# A nanobody against a TnsA-like domain, side chain by side chain

Our target was a TnsA endonuclease N-terminal domain-containing protein from unclassified Candidatus Rokubacteria. The site in question was a surface of strands and loops, with a helix at one edge.

Here is the target: MPKKRPGQQGVEAIQFAHGTESEFARLLTFYGVPWQYEPTTFPLDWDDQGRVIEAFTPDFYLPDQDLYIELTTKEQRLITAKHRKIRKAQALHPDLKIRLLSRKDCLALARKFGWRKGTTDNPRE

And here is the starting nanobody: QVQLVESGGGLVQPGRSLRLSCAASGYTFRIYYMAWYRQAPGKQRELVASIVSGGSTNYADSVKGRFTISRDNGKNTVYLQMNSLKPEDTAVYYCNVDVERYWGQGTQVTVSS

Modelled complex:
């Protein structure tokens, strides 16, 4: 059974928008990589009254890596739209790290970040 | 758990100034967006001013030229300098982090003769 870190959201307690998101959360949990689901909304554009009219909420935040993850779909139009939003967010927040991640790369990323903790005094997986 | 503590509200005469402060603590991520909202009795909460980590600011038209938002990234504190206060500025002012996600308890500002 994968162990949760203190303060980590439970996968079963979250209503994910897509099955791919729940799959990624389970992979991260299995490899002991802390994560937060939809933790931050970045404003991208404002109207003349200063109201936010466009915003972007990445799918995950990985606090140990200080990295936001946006999962991709198969549809090119949606991928292109996500790249545009990421560029806007990074222009407004120069130190912001966001990675657009395909489903096929999810396992490799989760293993890489869990593997980097390689020290085990216990089965934390 | 994110905690926001506002201060600096009070009762003032029209034309005077107040400076609001909000300190954020208890977060596990970088704070990229901080804002002030206000709510007058019987009205919906409205944006007053916002600031992003890169320094860009936005203001409601009703406060442009009179209010200034600023932040201290080292302390994760946002400020609202409110000059030339008018009776219509009377409201509870709320600190916000992460676009309407985390809120403080609010601080009352009353502008009255």
């Amino acid at each position: 059974m994968p162990k949760k870190r203190p303060g980590q959201q439970g996968v079963e307690a979250i209503q994910f928008a897509h099955g791919t998101e729940s799959e990624f959360a389970r992979l991260l949990t299995f490899y002991g990589v802390p994560w937060q689901y939809e933790p931050t909304t970045f404003p991208l554009d404002w109207d003349d009254q200063g109201r936010v009219i466009e915003a972007f909420t990445p799918d995950f935040y990985l606090p140990d890596q200080d990295l936001y993850i946006e999962l991709t779909t198969k549809e090119q139009r949606l991928i292109t739209a996500k790249h545009r939003k990421i560029r806007k967010a990074q222009a407004l927040h120069p130190d912001l790290k966001i990675r657009l991640l395909s489903r096929k790369d999810c396992l490799a990323l989760a293993r890489k970040f869990g593997w980097r903790k390689g020290t085990t005094d216990n089965p934390r997986e | 758990q994110v905690q926001l503590v506002e201060s600096g509200g009070g009762l003032v005469q029209p034309g005077r100034s107040l400076r609001l402060s909000c300190a954020a603590s208890g977060y596990t991520f970088r704070i990229y967006y901080m804002a002030w909202y206000r709510q007058a009795p019987g009205k919906q909460r409205e944006l007053v001013a916002s600031i992003v980590s890169g320094g860009s600011t936005n203001y409601a038209d009703s406060v442009k030229g009179r209010f200034t938002i600023s932040r201290d990234n080292g302390k994760n504190t946002v400020y609202l300098q409110m000059n030339s206060l008018k009776p219509e500025d009377t409201a509870v002012y709320y600190c916000n982090v992460d676009v309407e996600r985390y809120w403080g308890q609010g601080t009352q500002v009353t502008v009255s003769s």

Every structure, and every gain, loss or tie, was estimated by computation, not measured. A script chose the mutations, and each variant was built on and compared with the best design so far, the incumbent. Numbering runs sequentially along each chain, not by an antibody scheme.

## Around the three binding loops

We began in the binder's first loop, CDR1, with arginine 30 to lysine. The starting nanobody could not be placed reliably on the target, so its contacts were unknown. Predicted affinity hardly moved. The placement stayed uncertain, and arginine remained.

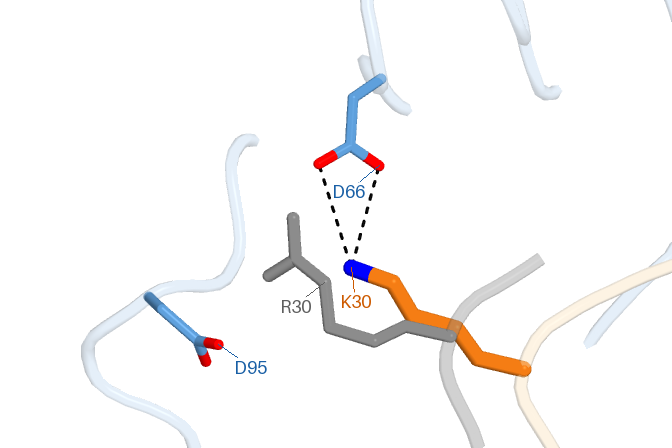
Arginine 30 to lysine near target Asp66 and Asp95, with the old side chain gray, the new one orange and target residues blue. Only one of the repeated predictions is pictured each time, with dashes for its possible hydrogen bonds; some don't hold up in repeat predictions, and the text doesn't count them.

Next came tyrosine 59 to aspartate in CDR2 with aspartate 98 to glutamate in CDR3, neither with known partners. The calculation disfavored the pair. Without a dependable structure, neither mutation could be singled out.

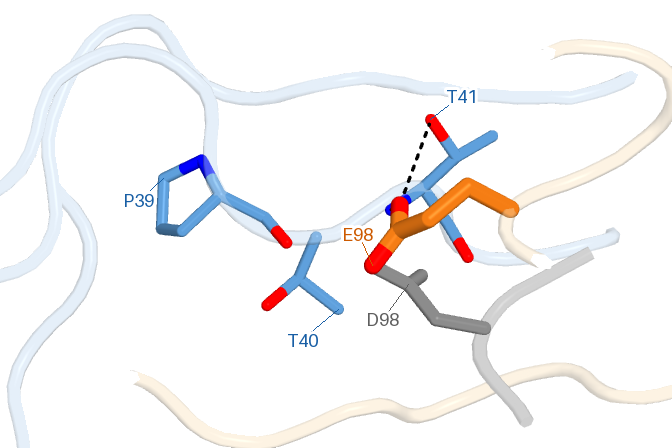
Aspartate 98 to glutamate, with target Pro39, Thr40 and Thr41.

Arginine 101 to glutamate reversed a charge in CDR3, again in unknown surroundings. Predicted affinity fell, and no trustworthy contacts emerged to explain why.

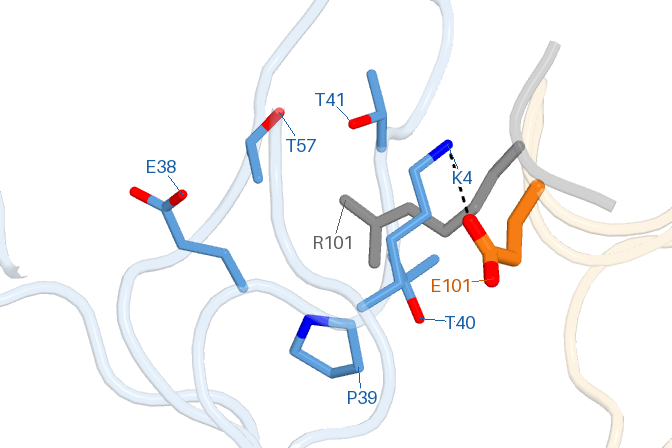
Arginine 101 to glutamate, with target residues including Glu38, Pro39 and Thr40.

Serine 50 to glutamate replaced a small CDR2 residue whose neighbors were equally uncertain. This variant was expected to be a weaker binder. It too lacked a settled position, leaving the cause open.

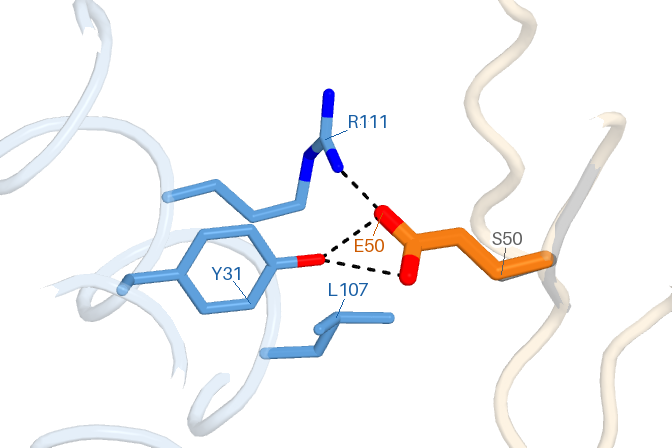
Serine 50 to glutamate, with the old binder overlaid on the new pose beside target Tyr31, Leu107 and Arg111.

Still on the unplaced starting design, we came to phenylalanine 29 to histidine in CDR1. Predicted affinity rose, giving us a new incumbent and a credible interface. The histidine hydrogen-bonded to target Gln36 and lay against Pro39 and Tyr61. A ring that could also form hydrogen bonds probably suited this partly polar patch.

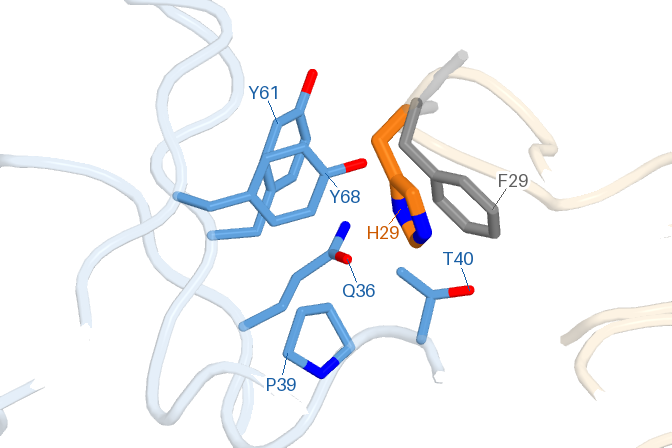
Phenylalanine 29 to histidine, with target Gln36, Pro39 and Tyr61.

Then arginine 30 to lysine was combined with arginine 101 to glycine. Binder Arg30 had only brushed target Tyr61, Asp66, Tyr68 and Asp95, while binder Arg101 had hydrogen-bonded to the backbone of target Glu38. Together they were predicted to destabilize the complex. The lysine formed a salt bridge with target Asp95, but the glycine held nothing steadily and the nanobody shifted. Losing Arg101 was the likelier cause, although the lysine had been tested alone only on the starting design.

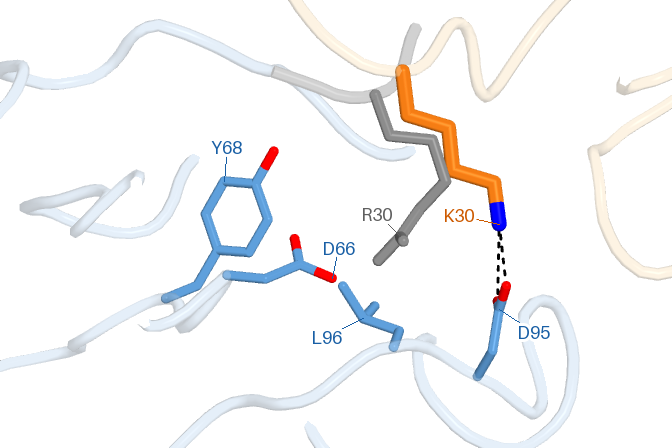
Arginine 30 to lysine, with target Asp66, Tyr68, Asp95 and Leu96.

## CDR2 and CDR3 along the target's strand and loops

Valine 52 to isoleucine enlarged a CDR2 residue that had just grazed target Pro43. The calculation favored it, and it was carried forward. The isoleucine reached target Trp46 and His93, and the nanobody repositioned, its Tyr27 and Ser53 gaining hydrogen bonds while its Tyr32 lost one. The extra carbon plausibly filled space beside those two target rings.

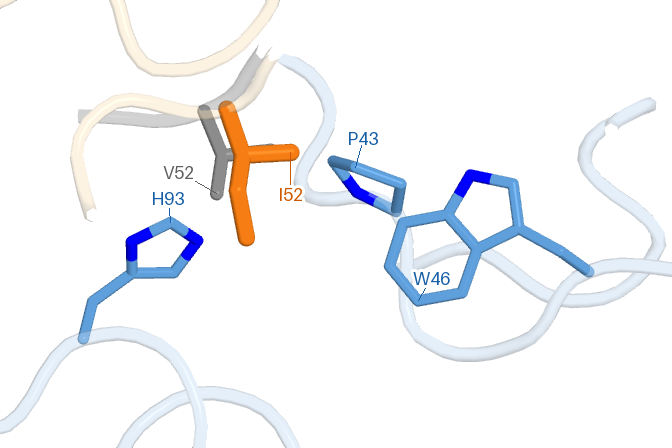
Valine 52 to isoleucine, with target Pro43, Trp46 and His93.

What about aspartate 98 to phenylalanine? The aspartate had rested on target Thr40, hydrogen-bonding to it and to the backbone of Thr41. Predicted affinity fell. Phenylalanine still touched Thr40 but could not make those bonds, and binder Tyr27 and Arg101 lost hydrogen bonds too. Bulk seemed a poor substitute for polar pairing here.

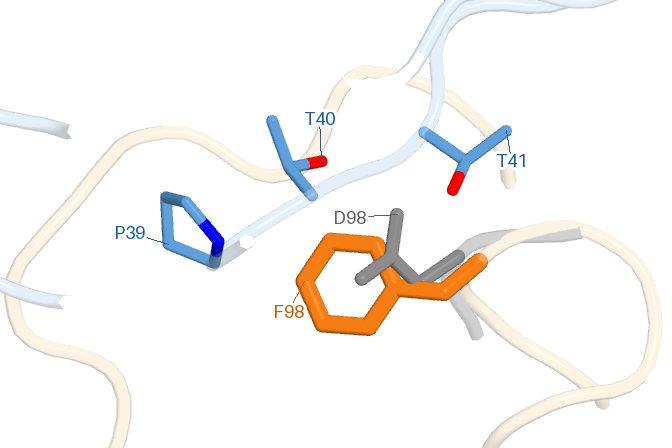
Aspartate 98 to phenylalanine, with target Pro39, Thr40 and Thr41.

Asparagine 58 to tyrosine changed a CDR2 residue lying against target Trp46 and Gly50. The calculation had no real preference, so asparagine stayed. Tyrosine traded Trp46 for target Gln49 and bonded to its backbone, while binder Asp61 and Asp98 lost hydrogen bonds. Gains and losses may have cancelled.

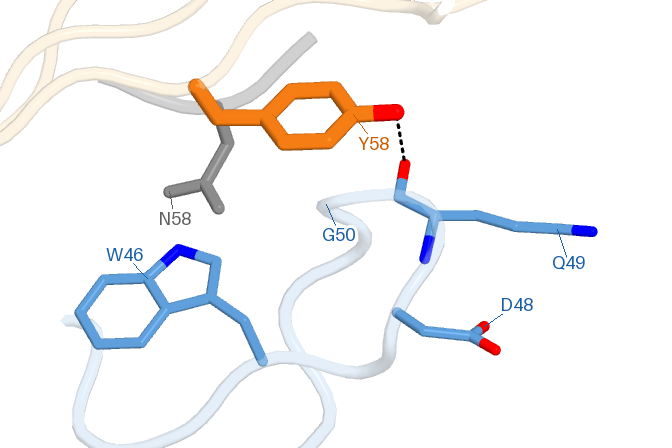
Asparagine 58 to tyrosine, with target Trp46, Gln49 and Gly50.

## CDR1 beside target Gln36

Histidine 29 to arginine arrived with valine 99 to serine. The histidine had hydrogen-bonded to target Gln36 and the Pro39 backbone while touching Tyr61; the valine had covered target Thr41 and Pro43. This variant was expected to bind more weakly. Arginine preserved the histidine's contacts and added a bond to target Thr40, but serine kept only Pro43, suggesting a cost in nonpolar packing.

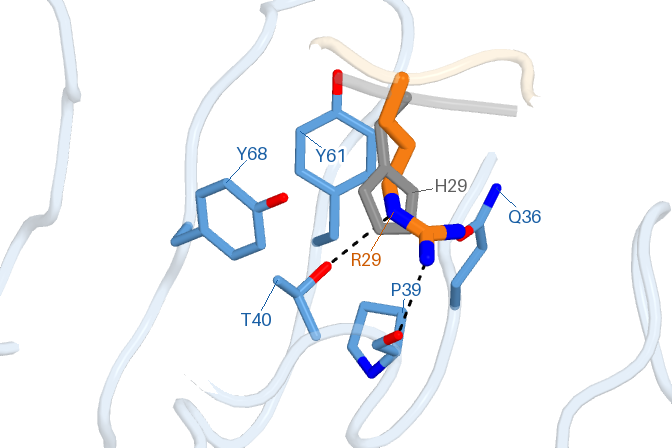
Histidine 29 to arginine in the double variant, with target Gln36, Pro39, Thr40 and Tyr61.

Histidine 29 to arginine then came alone, starting from the same contacts. Predicted affinity was essentially level, and histidine stayed. Arginine again bonded to target Thr40, while binder Tyr27 and Asp98 lost their bonds to it, apparently an even exchange. That pointed to the serine as the previous variant's liability.

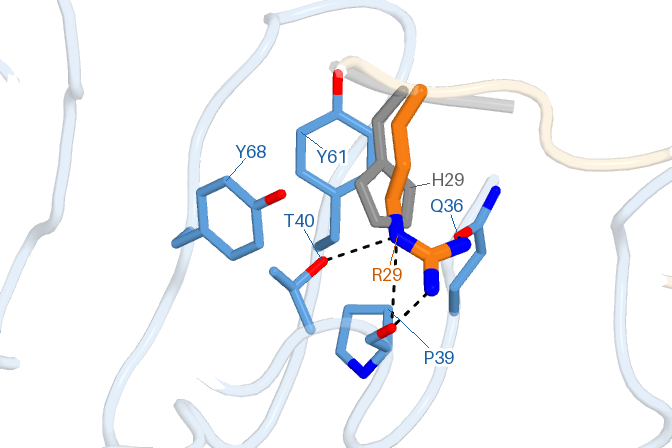
Histidine 29 to arginine alone, with target Gln36, Pro39, Thr40 and Tyr61.

Next door, threonine 28 to lysine replaced a hydrogen-bond partner of target Gln36. The complex was predicted to be about as stable, and the incumbent stood. Lysine only skimmed Gln36, so that bond probably contributed little.

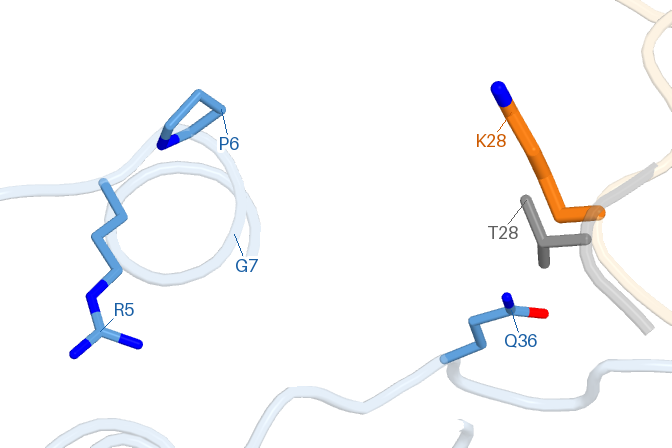
Threonine 28 to lysine, with target Arg5, Pro6, Gly7 and Gln36.

## Around target Phe42, Pro43 and His93

Tyrosine 32 to tryptophan was paired with serine 53 to histidine. The tyrosine had nestled among target Phe42, Tyr68, His93 and Leu96, and the serine had hydrogen-bonded to His93. The pair was predicted to stabilize the complex, and both were kept. Tryptophan retained those neighbors and bonded to target Tyr68, as did binder His29, while the new histidine made only glancing contact with His93. The bonds to Tyr68 may have helped, but neither mutation could claim the credit alone.

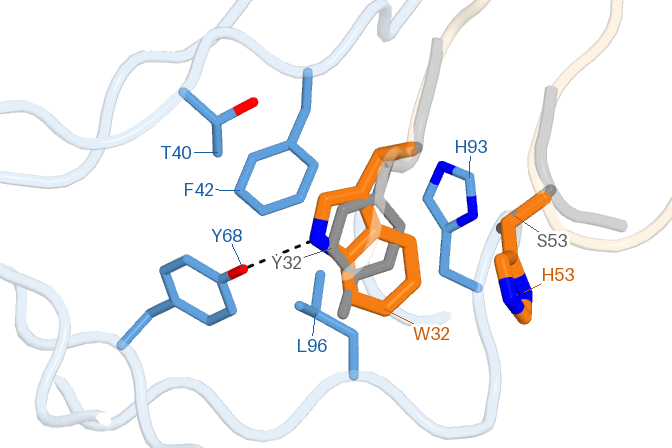
Tyrosine 32 to tryptophan and serine 53 to histidine, with target Phe42, Tyr68, His93 and Leu96.

Then we had tryptophan 32 to tyrosine with aspartate 98 to tyrosine, replacing hydrogen-bond partners of target Tyr68 and Thr40, respectively. Predicted affinity fell sharply. Both tyrosines maintained the packing but lost those bonds, and binder Tyr27 and His29 lost bonds as well. This echoed the earlier aromatic at position 98, though the reversion could also have contributed.

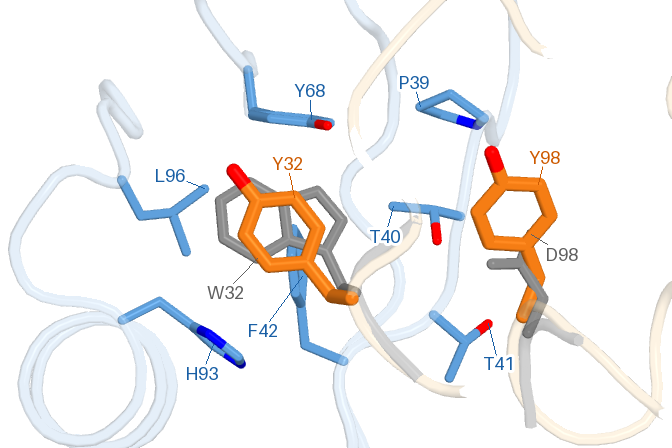
Tryptophan 32 to tyrosine and aspartate 98 to tyrosine, with target Thr40, Phe42, Tyr68 and His93.

Isoleucine 52 to proline altered the residue resting against target Trp46 and His93. The calculation strongly disfavored it. Proline lost Trp46 and scarcely reached His93, and binder Arg101 let go of target Thr40 and Thr41. As with valine, reach seemed to matter, and proline may also have constrained the loop.

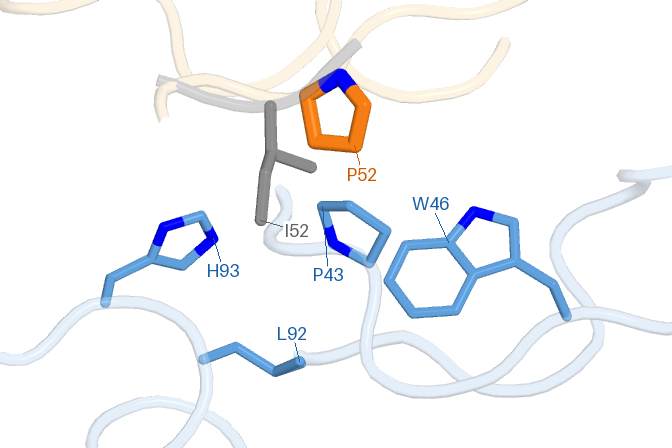
Isoleucine 52 to proline, with target Pro43, Trp46, Leu92 and His93.

Tyrosine 33 to glutamine replaced a CDR1 ring that had leaned on the target's Pro43 and Val52. A weaker binder was expected. Glutamine kept only Pro43, and binder Arg101 lost a bond to the target's Pro39 backbone. A flexible polar chain probably covered this nonpolar patch less well.

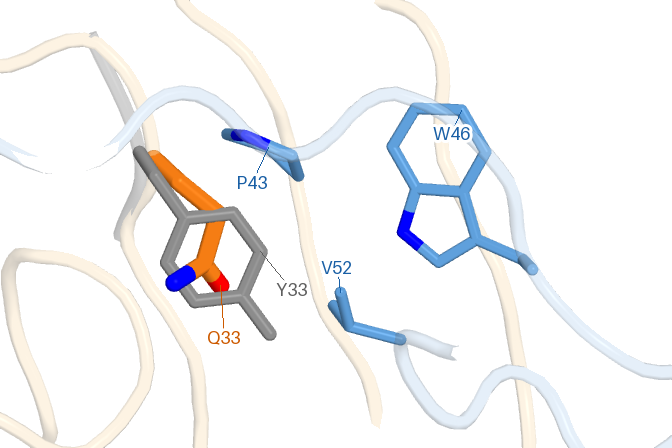
Tyrosine 33 to glutamine, with target Pro43, Trp46 and Val52.

Tryptophan 32 to isoleucine replaced the ring that had touched target Phe42, His93 and Leu96 and bonded to Tyr68. Predicted affinity rose, and this became the incumbent. Isoleucine contacted just target Thr40 and Phe42, and CDR1 lost hydrogen bonds. However, binder Arg30 now reached target Leu96, and binder Ile52 added target Pro43 and Leu92. Perhaps the smaller side chain let its neighbors settle closer.

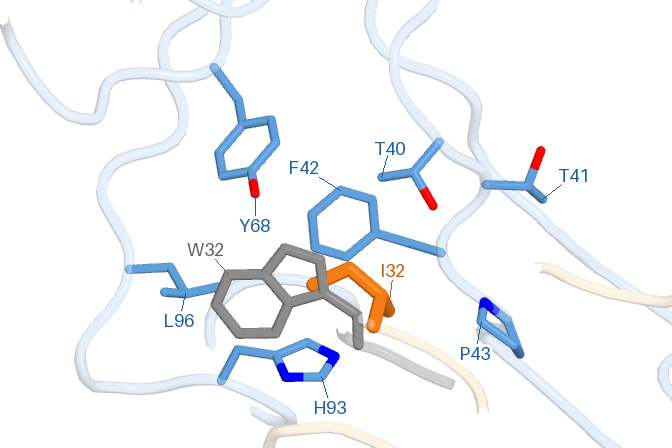
Tryptophan 32 to isoleucine, with target Thr40, Phe42, Tyr68, His93 and Leu96.

## Back beside target Gln36

Threonine 28 to aspartate changed a residue that by now had only faint contact with target Gln36. Predicted affinity held roughly steady, so threonine remained. Aspartate was similarly detached, although binder His29 regained its bond to Gln36. The position appeared indifferent to either charge.

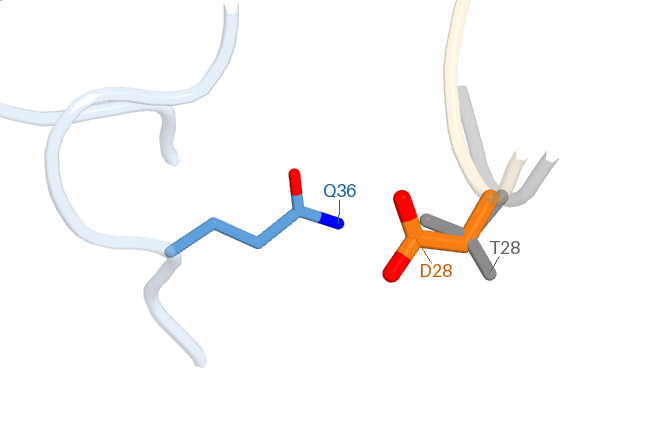
Threonine 28 to aspartate, with target Gln36.

## The interface as a whole

The best design carried phenylalanine 29 to histidine, tyrosine 32 to isoleucine, valine 52 to isoleucine and serine 53 to histidine. It was expected to be a far stronger binder than the start, with a confidently modelled interface.

Here is its sequence: QVQLVESGGGLVQPGRSLRLSCAASGYTHRIIYMAWYRQAPGKQRELVASIIHGGSTNYADSVKGRFTISRDNGKNTVYLQMNSLKPEDTAVYYCNVDVERYWGQGTQVTVSS

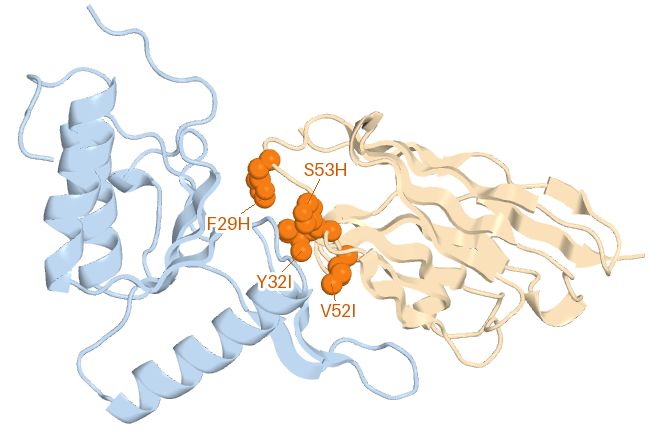
The whole final complex, with the target pale blue, the binder pale orange and side chains that differ from the start as orange spheres.

So what did this target want from a binder? The predictions favored nonpolar packing across the middle: isoleucine at binder position 52 against target Pro43, Trp46, Leu92 and His93, and isoleucine at position 32 against target Thr40 and Phe42. Binder Tyr33 and Val99 completed the cover over target Pro43.

Around that packing, they favored polar partners. Binder position 29 suited histidine or arginine, which could both pack and hydrogen-bond, and position 98 suited aspartate facing target Thr40 and Thr41. In the final model, binder Arg30 formed a salt bridge with target Asp66 and binder His53 bonded to target Asp95, though neither contact's value was isolated. Binder positions 28 and 58 tolerated the changes tried.

The predictions argued against proline at binder position 52, aromatics at 98, glutamine at 33 and, less directly, serine at 99 or giving up Arg101. Above all, they favored a good fit across the loops together, even at the price of individual hydrogen bonds.